User: The target is the addiction module toxin RelE from Fusobacterium.

Target sequence: MEIRYKNKRIRDICENEKKAIKKYNKIIAEKLIFSIEFLKNSKSLKDVADYNNFRLHELKYERKGQFAIDLGKTTGYRLIIEPVTVNKENEIISYESINIVEIMEVSNHYE

Starting nanobody: QVQLQESGGGLVQAGGSLRLSCTTSGFDSDLRQNSWFRQAPGEEREFVGEIYVDYDFARYADSVKGRFTISRDNAKNTFYLQMNSLKTEDTAVYYCARPKTLIFFLEGPEEYDPWGQGTQVTVSS

Predicted starting complex, target first:
């Protein structure tokens, strides 16, 4: 898949293991780097959905249209992504049709 | 350092199955990753598949996806390559290997050390 970043700060953390370790720790950084490489090597969001350990799910309310994936089941951290669509309504038709995502943030919030 | 040894190769008819083993031994033999390559005569080693145990994740080359499966035994010192629906083009020497680093989604053979000695698989029509 094509990966885009919301801003330079999140790009630096996701693309630089040393910065990710400094920001979080080695465990979270390794999970994050795995997740980014998984996304890059996926054909579409369907591949992400099929990997059970990510527990891919759409966020609700003010974050509707964004998705979360787990950065390890016991860490409490998630990677927040947003599909990039080209249709006029920005409608998500199917996971197989989503081959571009934007990385929004790494979060440890469970609101 | 860990040592790797493949076994289970042989002659099999097309459409048949084989299970290869990669036994780990020596220093630090509890491996978390296992990768398989194959090499036909006169060709370069080609990636077959690998497993990341701590991520419950395995990936395979397109040519073998759905036919081959990698697993690890309960003793954590043996990995298996289960090969089903074998084709004549699967004829090769099969190697197991360990990546040099914890970098994910590697495919080049230069990124792997150590290697096993190889086991011959021959698929007849």
């Amino acid at each position: 898949m094509e990966i885009r970043y919301k801003n330079k700060r999140i790009r630096d953390i996701c693309e630089n293991e040393k910065k990710a370790i400094k920001k979080y720790n080695k465990i979270i950084a390794e999970k994050l780097i795995f997740s980014i490489e998984f996304l890059k090597n996926s054909k579409s969001l369907k591949d992400v959905a099929d990997y059970n350990n990510f527990r891919l799910h759409e966020l609700k309310y003010e974050r509707k249209g964004q998705f979360a994936i787990d950065l390890g089941k016991t860490t409490g951290y998630r990677l927040i992504i947003e599909p990039v669509t080209v249709n006029k309504e920005n409608e998500i038709i199917s996971y197989e049709s989503i081959n571009i995502v934007e990385i929004m943030e790494v979060s440890n919030h469970y609101e | 350092q860990v040592q790797l040894q493949e076994s289970g190769g042989g002659l099999v008819q097309a459409g048949g199955s084989l299970r290869l083993s990669c036994t780990t031994s020596g220093f630090d033999s509890d491996l978390r990753q296992n990768s398989w390559f194959r090499q036909a005569p006169g060709e370069e080693r080609e990636f077959v598949g690998e497993i990341y145990v701590d991520y419950d994740f395995a990936r395979y080359a397109d040519s073998v996806k759905g036919r081959f499966t990698i697993s690890r035994d309960n003793a954590k010192n043996t990995f298996y390559l289960q090969m089903n629906s074998l084709k004549t083009e699967d004829t090769a020497v099969y190697y197991c290997a360990r990546p040099k680093t914890l970098i994910f989604f590697l495919e080049g053979p230069e990124e792997y050390d150590p290697w096993g000695q190889g086991t011959q698989v021959t698929v007849s029509s």

All structures and binding outcomes here are computed, not measured.

With each chain numbered sequentially, what does the nanobody mutation Ile103Arg do?

Advisor: Ile103, in CDR3, has no steady contact with the target. The variant is predicted to bind better and becomes the reference. Arg103 forms a salt bridge with the target's Glu37, so the gain probably comes from pairing opposite charges.

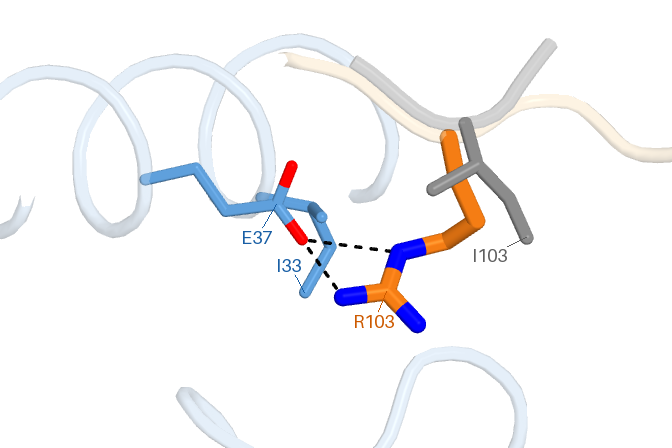
Ile103Arg with target Ile33 and Glu37; close-ups show the old side chain in gray, the new in orange and target residues in blue. Dashes in these pictures mark polar contacts in a single prediction; only those that persist from model to model count as bonds in the text.

User: What about adding Leu102Arg?

Advisor: Leu102, also in CDR3, rests against target Glu30. The mutation is predicted to stabilize the complex, so the reference now carries both arginines. Arg102 keeps that packing and adds a salt bridge to Glu30. This apparently outweighs the loss of the binder's Arg103 bridge and of its Phe104 contacts with target Ile33 and Glu37.

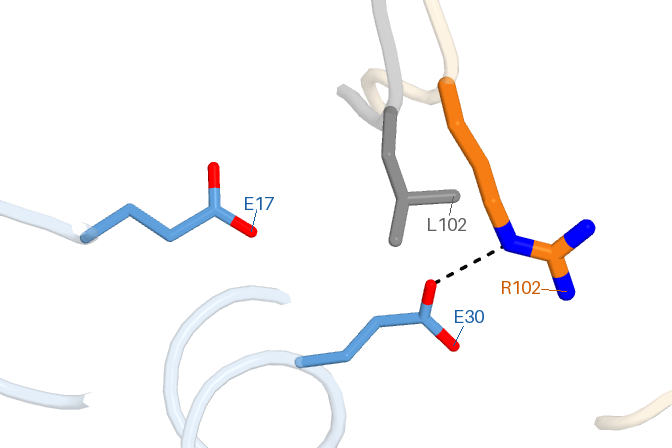
Leu102Arg with target Glu17 and Glu30.

User: How do Phe57Val, Arg102Tyr and Phe104Arg fare together?

Advisor: Phe57, in CDR2, touches target Phe34, Phe38 and Tyr51. In CDR3, Arg102 pairs with target Glu30, and Phe104 lies against Glu30 and Phe34. This variant is expected to be a far weaker binder. It has no reliable modelled pose, and no single mutation can be assigned the loss.

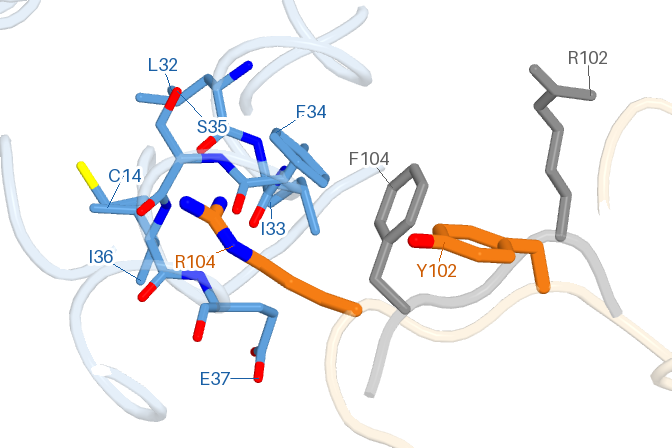
Phe104Arg and Arg102Tyr laid onto the reference pose, with target residues including Ile33, Phe34 and Glu37.

User: And Phe57Ser alone?

Advisor: Phe57 sits against the target's aromatic cluster of Phe34, Phe38 and Tyr51. With serine, the nanobody is predicted to bind far worse. Its placement is uncertain, but a small polar side chain probably cannot cover those rings.

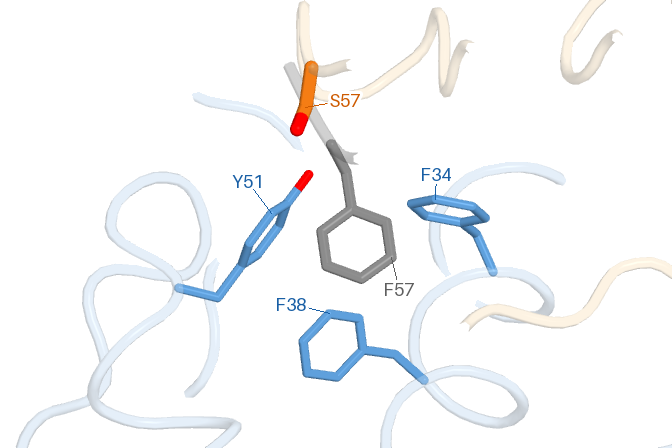
Phe57Ser with target Phe34, Phe38 and Tyr51.

User: What happens with Tyr55Arg?

Advisor: Tyr55, in CDR2, hydrogen-bonds to target Glu30 and packs against Glu30, Lys31 and Phe34, with backbone hydrogen bonds to target Tyr51 and Asn53. The mutation is predicted to destabilize the complex greatly. Arg55 keeps the backbone bonds and the Phe34 contact, but brings positive charge near target Lys31, and binder Asp56 loses its hydrogen bond to Asn53. Repulsion and reduced packing are likely causes.

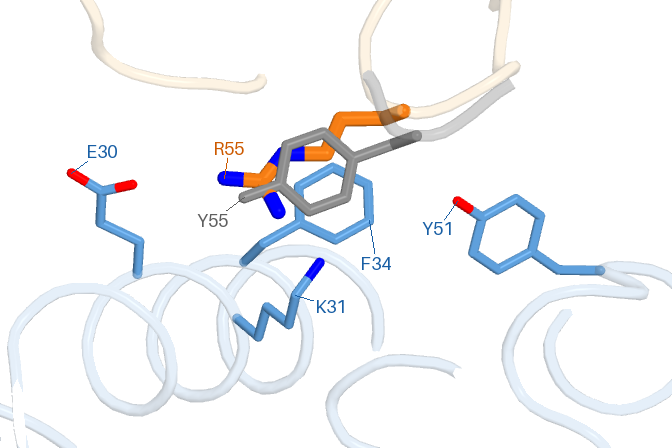
Tyr55Arg with target Glu30, Lys31, Phe34 and Tyr51.

User: And Tyr55Phe?

Advisor: This removes the hydroxyl from a tyrosine that hydrogen-bonds to target Glu30. Predicted binding is about the same, and the reference stays. Phe55 retains the backbone bonds and packing against target Lys31 and Phe34, suggesting that the ring matters more than the hydroxyl. Target Glu30 gains a salt bridge with binder Arg32, but also a nearby like charge in binder Asp54.

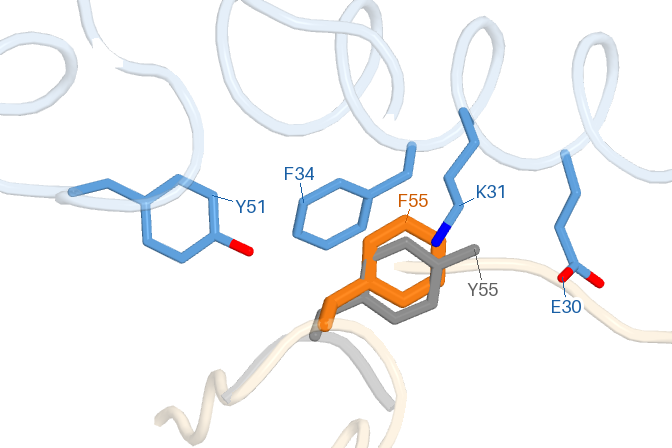
Tyr55Phe with target Glu30, Lys31, Phe34 and Tyr51.

User: What if Tyr55Asp, Phe57Ala and Phe105Arg are combined?

Advisor: Tyr55 lies against target Glu30, Lys31 and Phe34, Phe57 covers the aromatic cluster, and Phe105 in CDR3 touches target Glu37, Phe38 and Asn41. The combination is predicted to bind much worse. No dependable pose emerges. Removing three rings plausibly strips away much of the packing, though their effects cannot be separated.

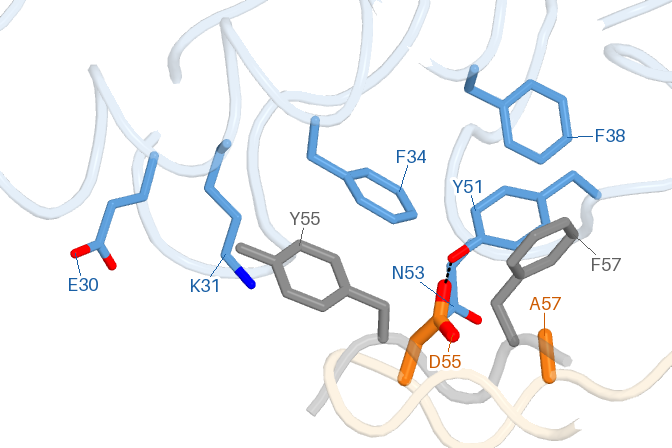
Tyr55Asp and Phe57Ala with target Glu30, Lys31, Phe34, Phe38, Tyr51 and Asn53.

User: What does Phe57Val do by itself?

Advisor: It replaces the ring touching target Phe34, Phe38 and Tyr51. A much weaker binder is expected. The variant cannot be placed with confidence, but valine is probably too short to span the cluster, despite being hydrophobic.

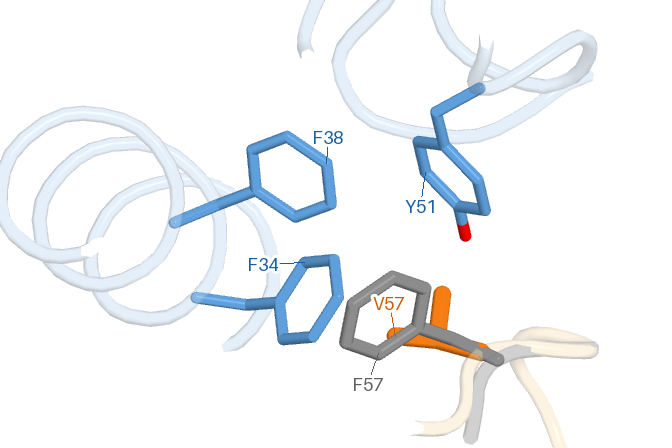
Phe57Val laid onto the reference pose, with target Phe34, Phe38 and Tyr51.

User: How about Tyr55Leu, Phe57Met and Phe104Arg?

Advisor: All three original rings contact target Phe34, among other residues. Together the mutations are predicted to destabilize the complex severely. Lost aromatic packing is a reasonable guess, but there is no trustworthy pose to explain the result.

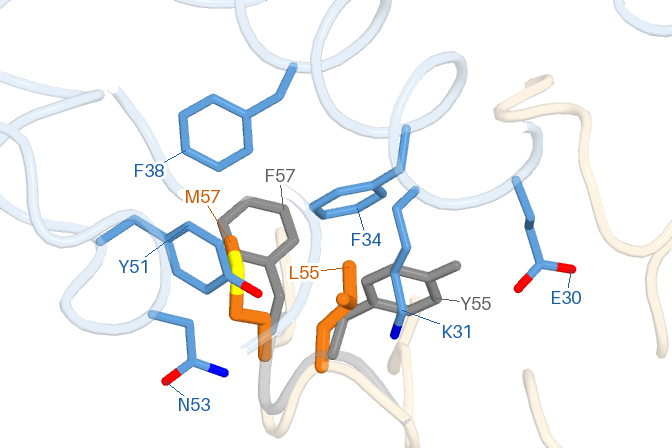
Tyr55Leu and Phe57Met laid onto the reference pose, with target residues including Lys31, Phe34, Phe38 and Tyr51.

User: What is the effect of Phe105Ser?

Advisor: Phe105 rests on target Glu37, Phe38 and Asn41. The variant is predicted to bind far worse. Ser105 hydrogen-bonds to Asn41, and binder Arg103 and Phe104 pick up contacts with Glu37, while binder Tyr55 and Asp56 each lose a hydrogen bond. The new contacts seemingly cannot replace a large buried ring.

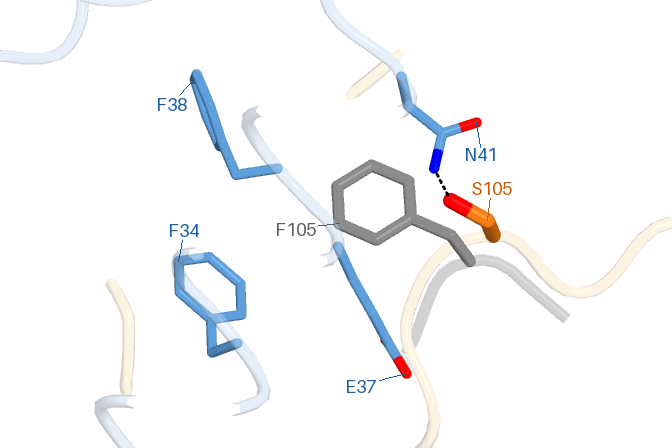
Phe105Ser with target Phe34, Glu37, Phe38 and Asn41.

User: And Phe57Leu?

Advisor: Phe57 contacts all three rings of the target's cluster. The leucine variant is expected to be a weaker binder, though the drop is smaller than with serine or valine. Leu57 reaches the same three residues, while binder Tyr55 loses its bond to target Glu30 and CDR3 gains contacts with target Glu37. Leucine may fit the cluster less closely than a flat ring.

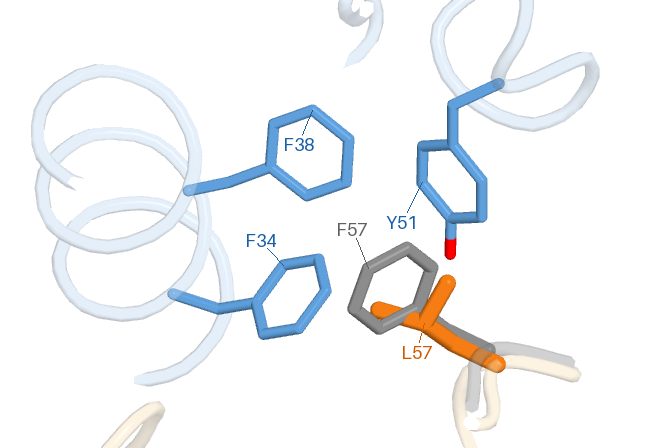
Phe57Leu with target Phe34, Phe38 and Tyr51.

User: What does Asn34Leu do?

Advisor: The binder's Asn34, in CDR1, makes no consistent target contact. Predicted binding is essentially unchanged, and the reference keeps asparagine. Leu34 does not engage the target either, which may be why, although binder Phe104 gains a contact with target Ile33.

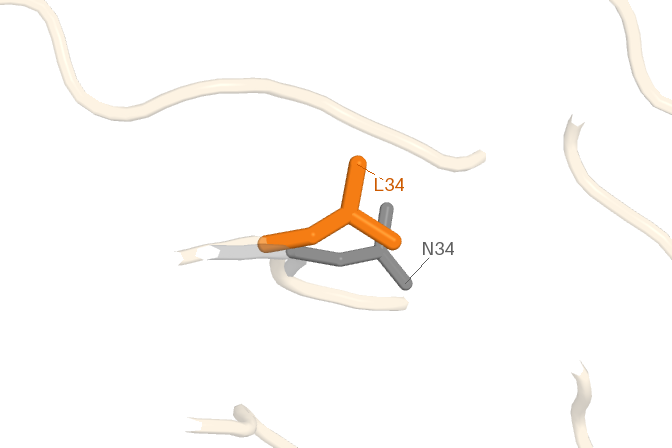
Asn34Leu, with no target residue close enough to draw.

User: How does Tyr52Asp fare?

Advisor: Tyr52, in CDR2, leans on target Phe34. The mutation is predicted to destabilize the complex. Asp52 makes no lasting contact. Binder Tyr55 and Arg102 lose their polar bonds to target Glu30, and Asp56 its bond to target Asn53, although the Arg103 bridge returns. The tyrosine may both cover Phe34 and help position its neighbours.

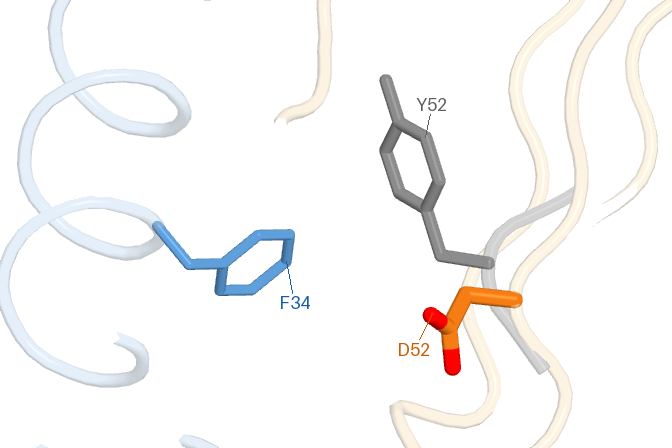
Tyr52Asp with target Phe34.

User: What about Phe57Tyr?

Advisor: This adds a hydroxyl to the ring facing target Phe34, Phe38 and Tyr51. The variant is predicted to bind about as well as the reference, which stays. Tyr57 touches Phe38 and Tyr51 but no longer Phe34, and binder Arg103 and Phe104 gain contacts with target Glu37. An aromatic ring appears to be the main requirement here.

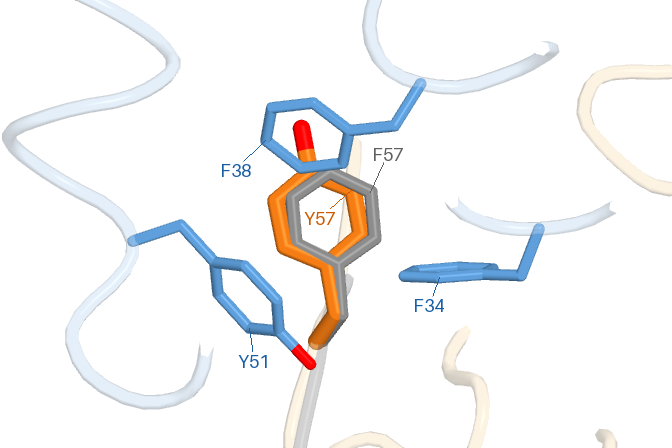
Phe57Tyr with target Phe34, Phe38 and Tyr51.

User: And Asp56Asn?

Advisor: Asp56, in CDR2, hydrogen-bonds to target Asn53. No real change in binding is predicted, so aspartate stays. Asn56 only grazes target Tyr51 and Asn53, suggesting that the hydrogen bond contributes little.

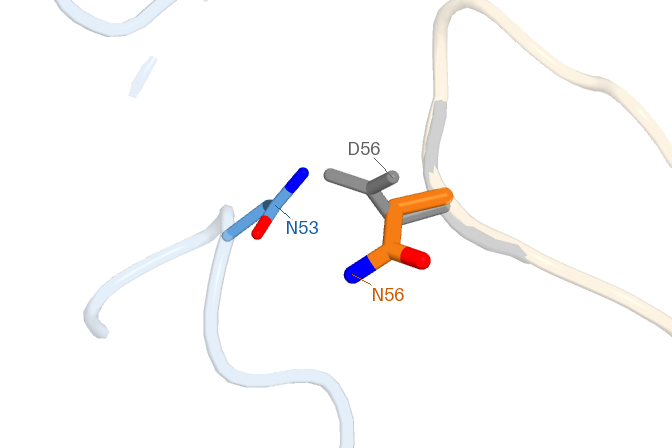
Asp56Asn with target Asn53.

User: What happens with Phe57Ile?

Advisor: The residue replaced again spans the target's aromatic cluster. This variant is predicted to bind far worse, and its pose is unresolved. Isoleucine, like valine, branches close to the backbone, which may suit this site less than leucine's shape does.

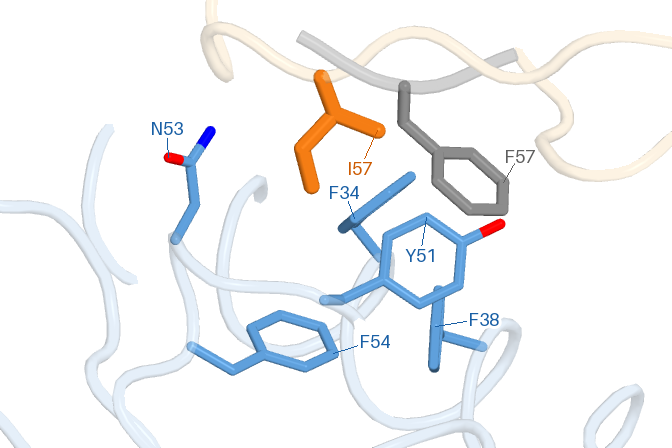
Phe57Ile with target Phe34, Phe38, Tyr51, Asn53 and Phe54.

User: How do Gln33Arg, Asn34Leu and Tyr55Phe fare together?

Advisor: The binder's Gln33 and Asn34, in CDR1, have no steady target contacts, while Tyr55 bonds to target Glu30 and packs against Glu30, Lys31 and Phe34. The variant is expected to be a stronger binder and becomes the reference.

Arg33 forms a salt bridge with target Glu30, Leu34 stays out of contact, and Phe55 keeps the packing and backbone bonds. Binder Arg102 gains a bridge to target Glu17 but nears the like-charged target Lys26, and binder Asp54 approaches Glu30. Since the other two mutations each change little alone, Arg33 is a plausible contributor, but no variant isolates it.

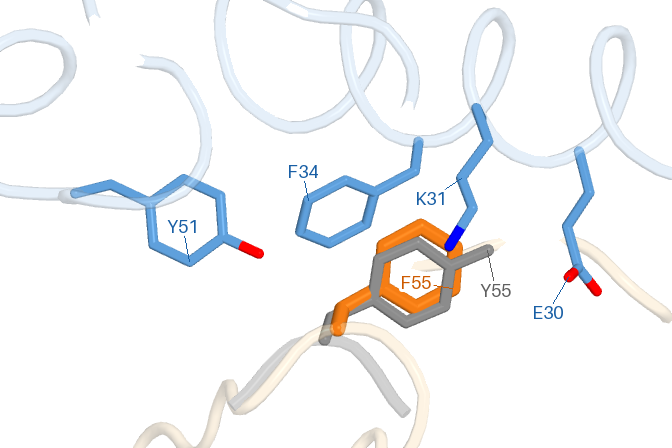
Tyr55Phe with target Glu30, Lys31, Phe34 and Tyr51.

User: What does Tyr52Arg do to this reference?

Advisor: Tyr52 still lies against target Phe34. Arginine is predicted to destabilize the complex sharply. It hardly reaches Phe34, binder Arg33 and Phe104 lose their contacts with target Glu30, and Asp56 loses its bond to target Asn53. As with aspartate, a charged side chain seems a poor substitute for the ring.

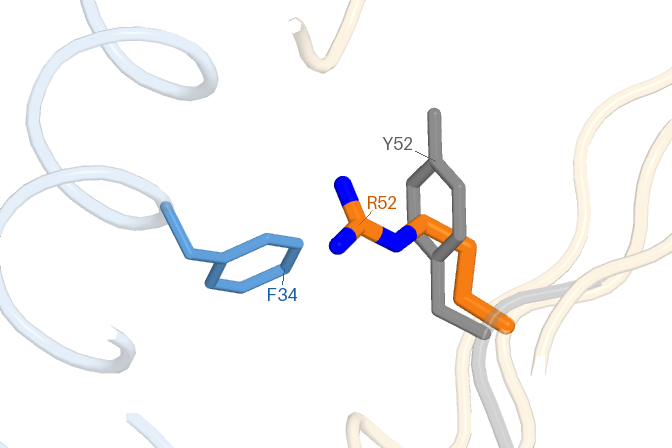
Tyr52Arg with target Phe34.

User: And Asp56Asn in this background?

Advisor: Asp56 hydrogen-bonds to target Asn53 here too. The variant is predicted to bind about equally well, and the reference stays. Asn56 merely brushes target Tyr51 and Asn53, again implying that the bond is dispensable.

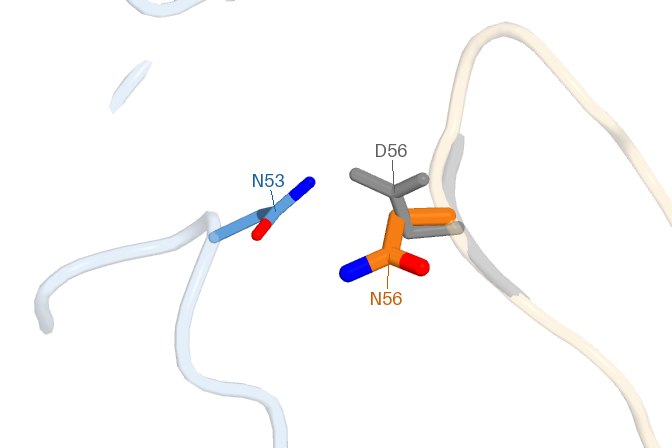
Asp56Asn with target Asn53.

User: Which design is best overall?

Advisor: The one carrying Gln33Arg, Asn34Leu, Tyr55Phe, Leu102Arg and Ile103Arg. It is predicted to bind far better than the starting nanobody, with a confidently modelled interface.

Its sequence: QVQLQESGGGLVQAGGSLRLSCTTSGFDSDLRRLSWFRQAPGEEREFVGEIYVDFDFARYADSVKGRFTISRDNAKNTFYLQMNSLKTEDTAVYYCARPKTRRFFLEGPEEYDPWGQGTQVTVSS

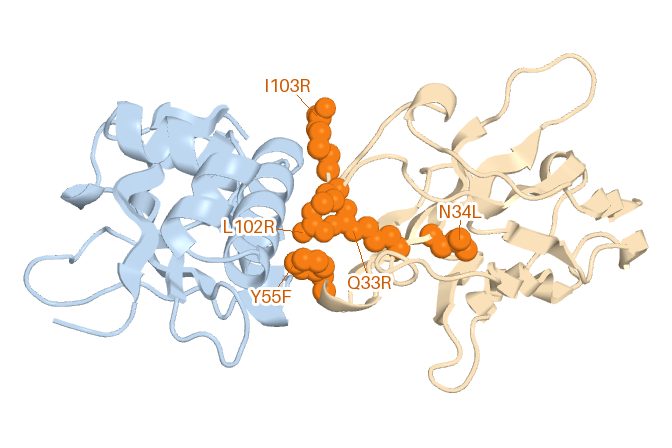
The whole final complex, with the target in pale blue, the binder in pale orange and side chains that differ from the start as orange spheres.

User: What does this target want from a binder?

Advisor: The predictions favor aromatic rings around the target's helical Phe34 and Phe38 and its loop residue Tyr51. In the binder, that means tyrosine at 52, phenylalanine or tyrosine at 55 and 57, and phenylalanine at 105. Binder Phe104 also joins this packing, though it is never changed alone.

Around that core, they favor arginines near the target's glutamates. Binder Arg102 pairs with target Glu17 and Glu30, and Arg33, as part of a combination, with Glu30. Binder Arg103 helps when introduced, although its bridge to target Glu37 is absent from the final model. Binder position 34 tolerates leucine, and 56 asparagine.

The predictions argue against small or aliphatic side chains at binder position 57, serine at 105, charged residues at 52, and positive charge at 55 beside the target's Lys31.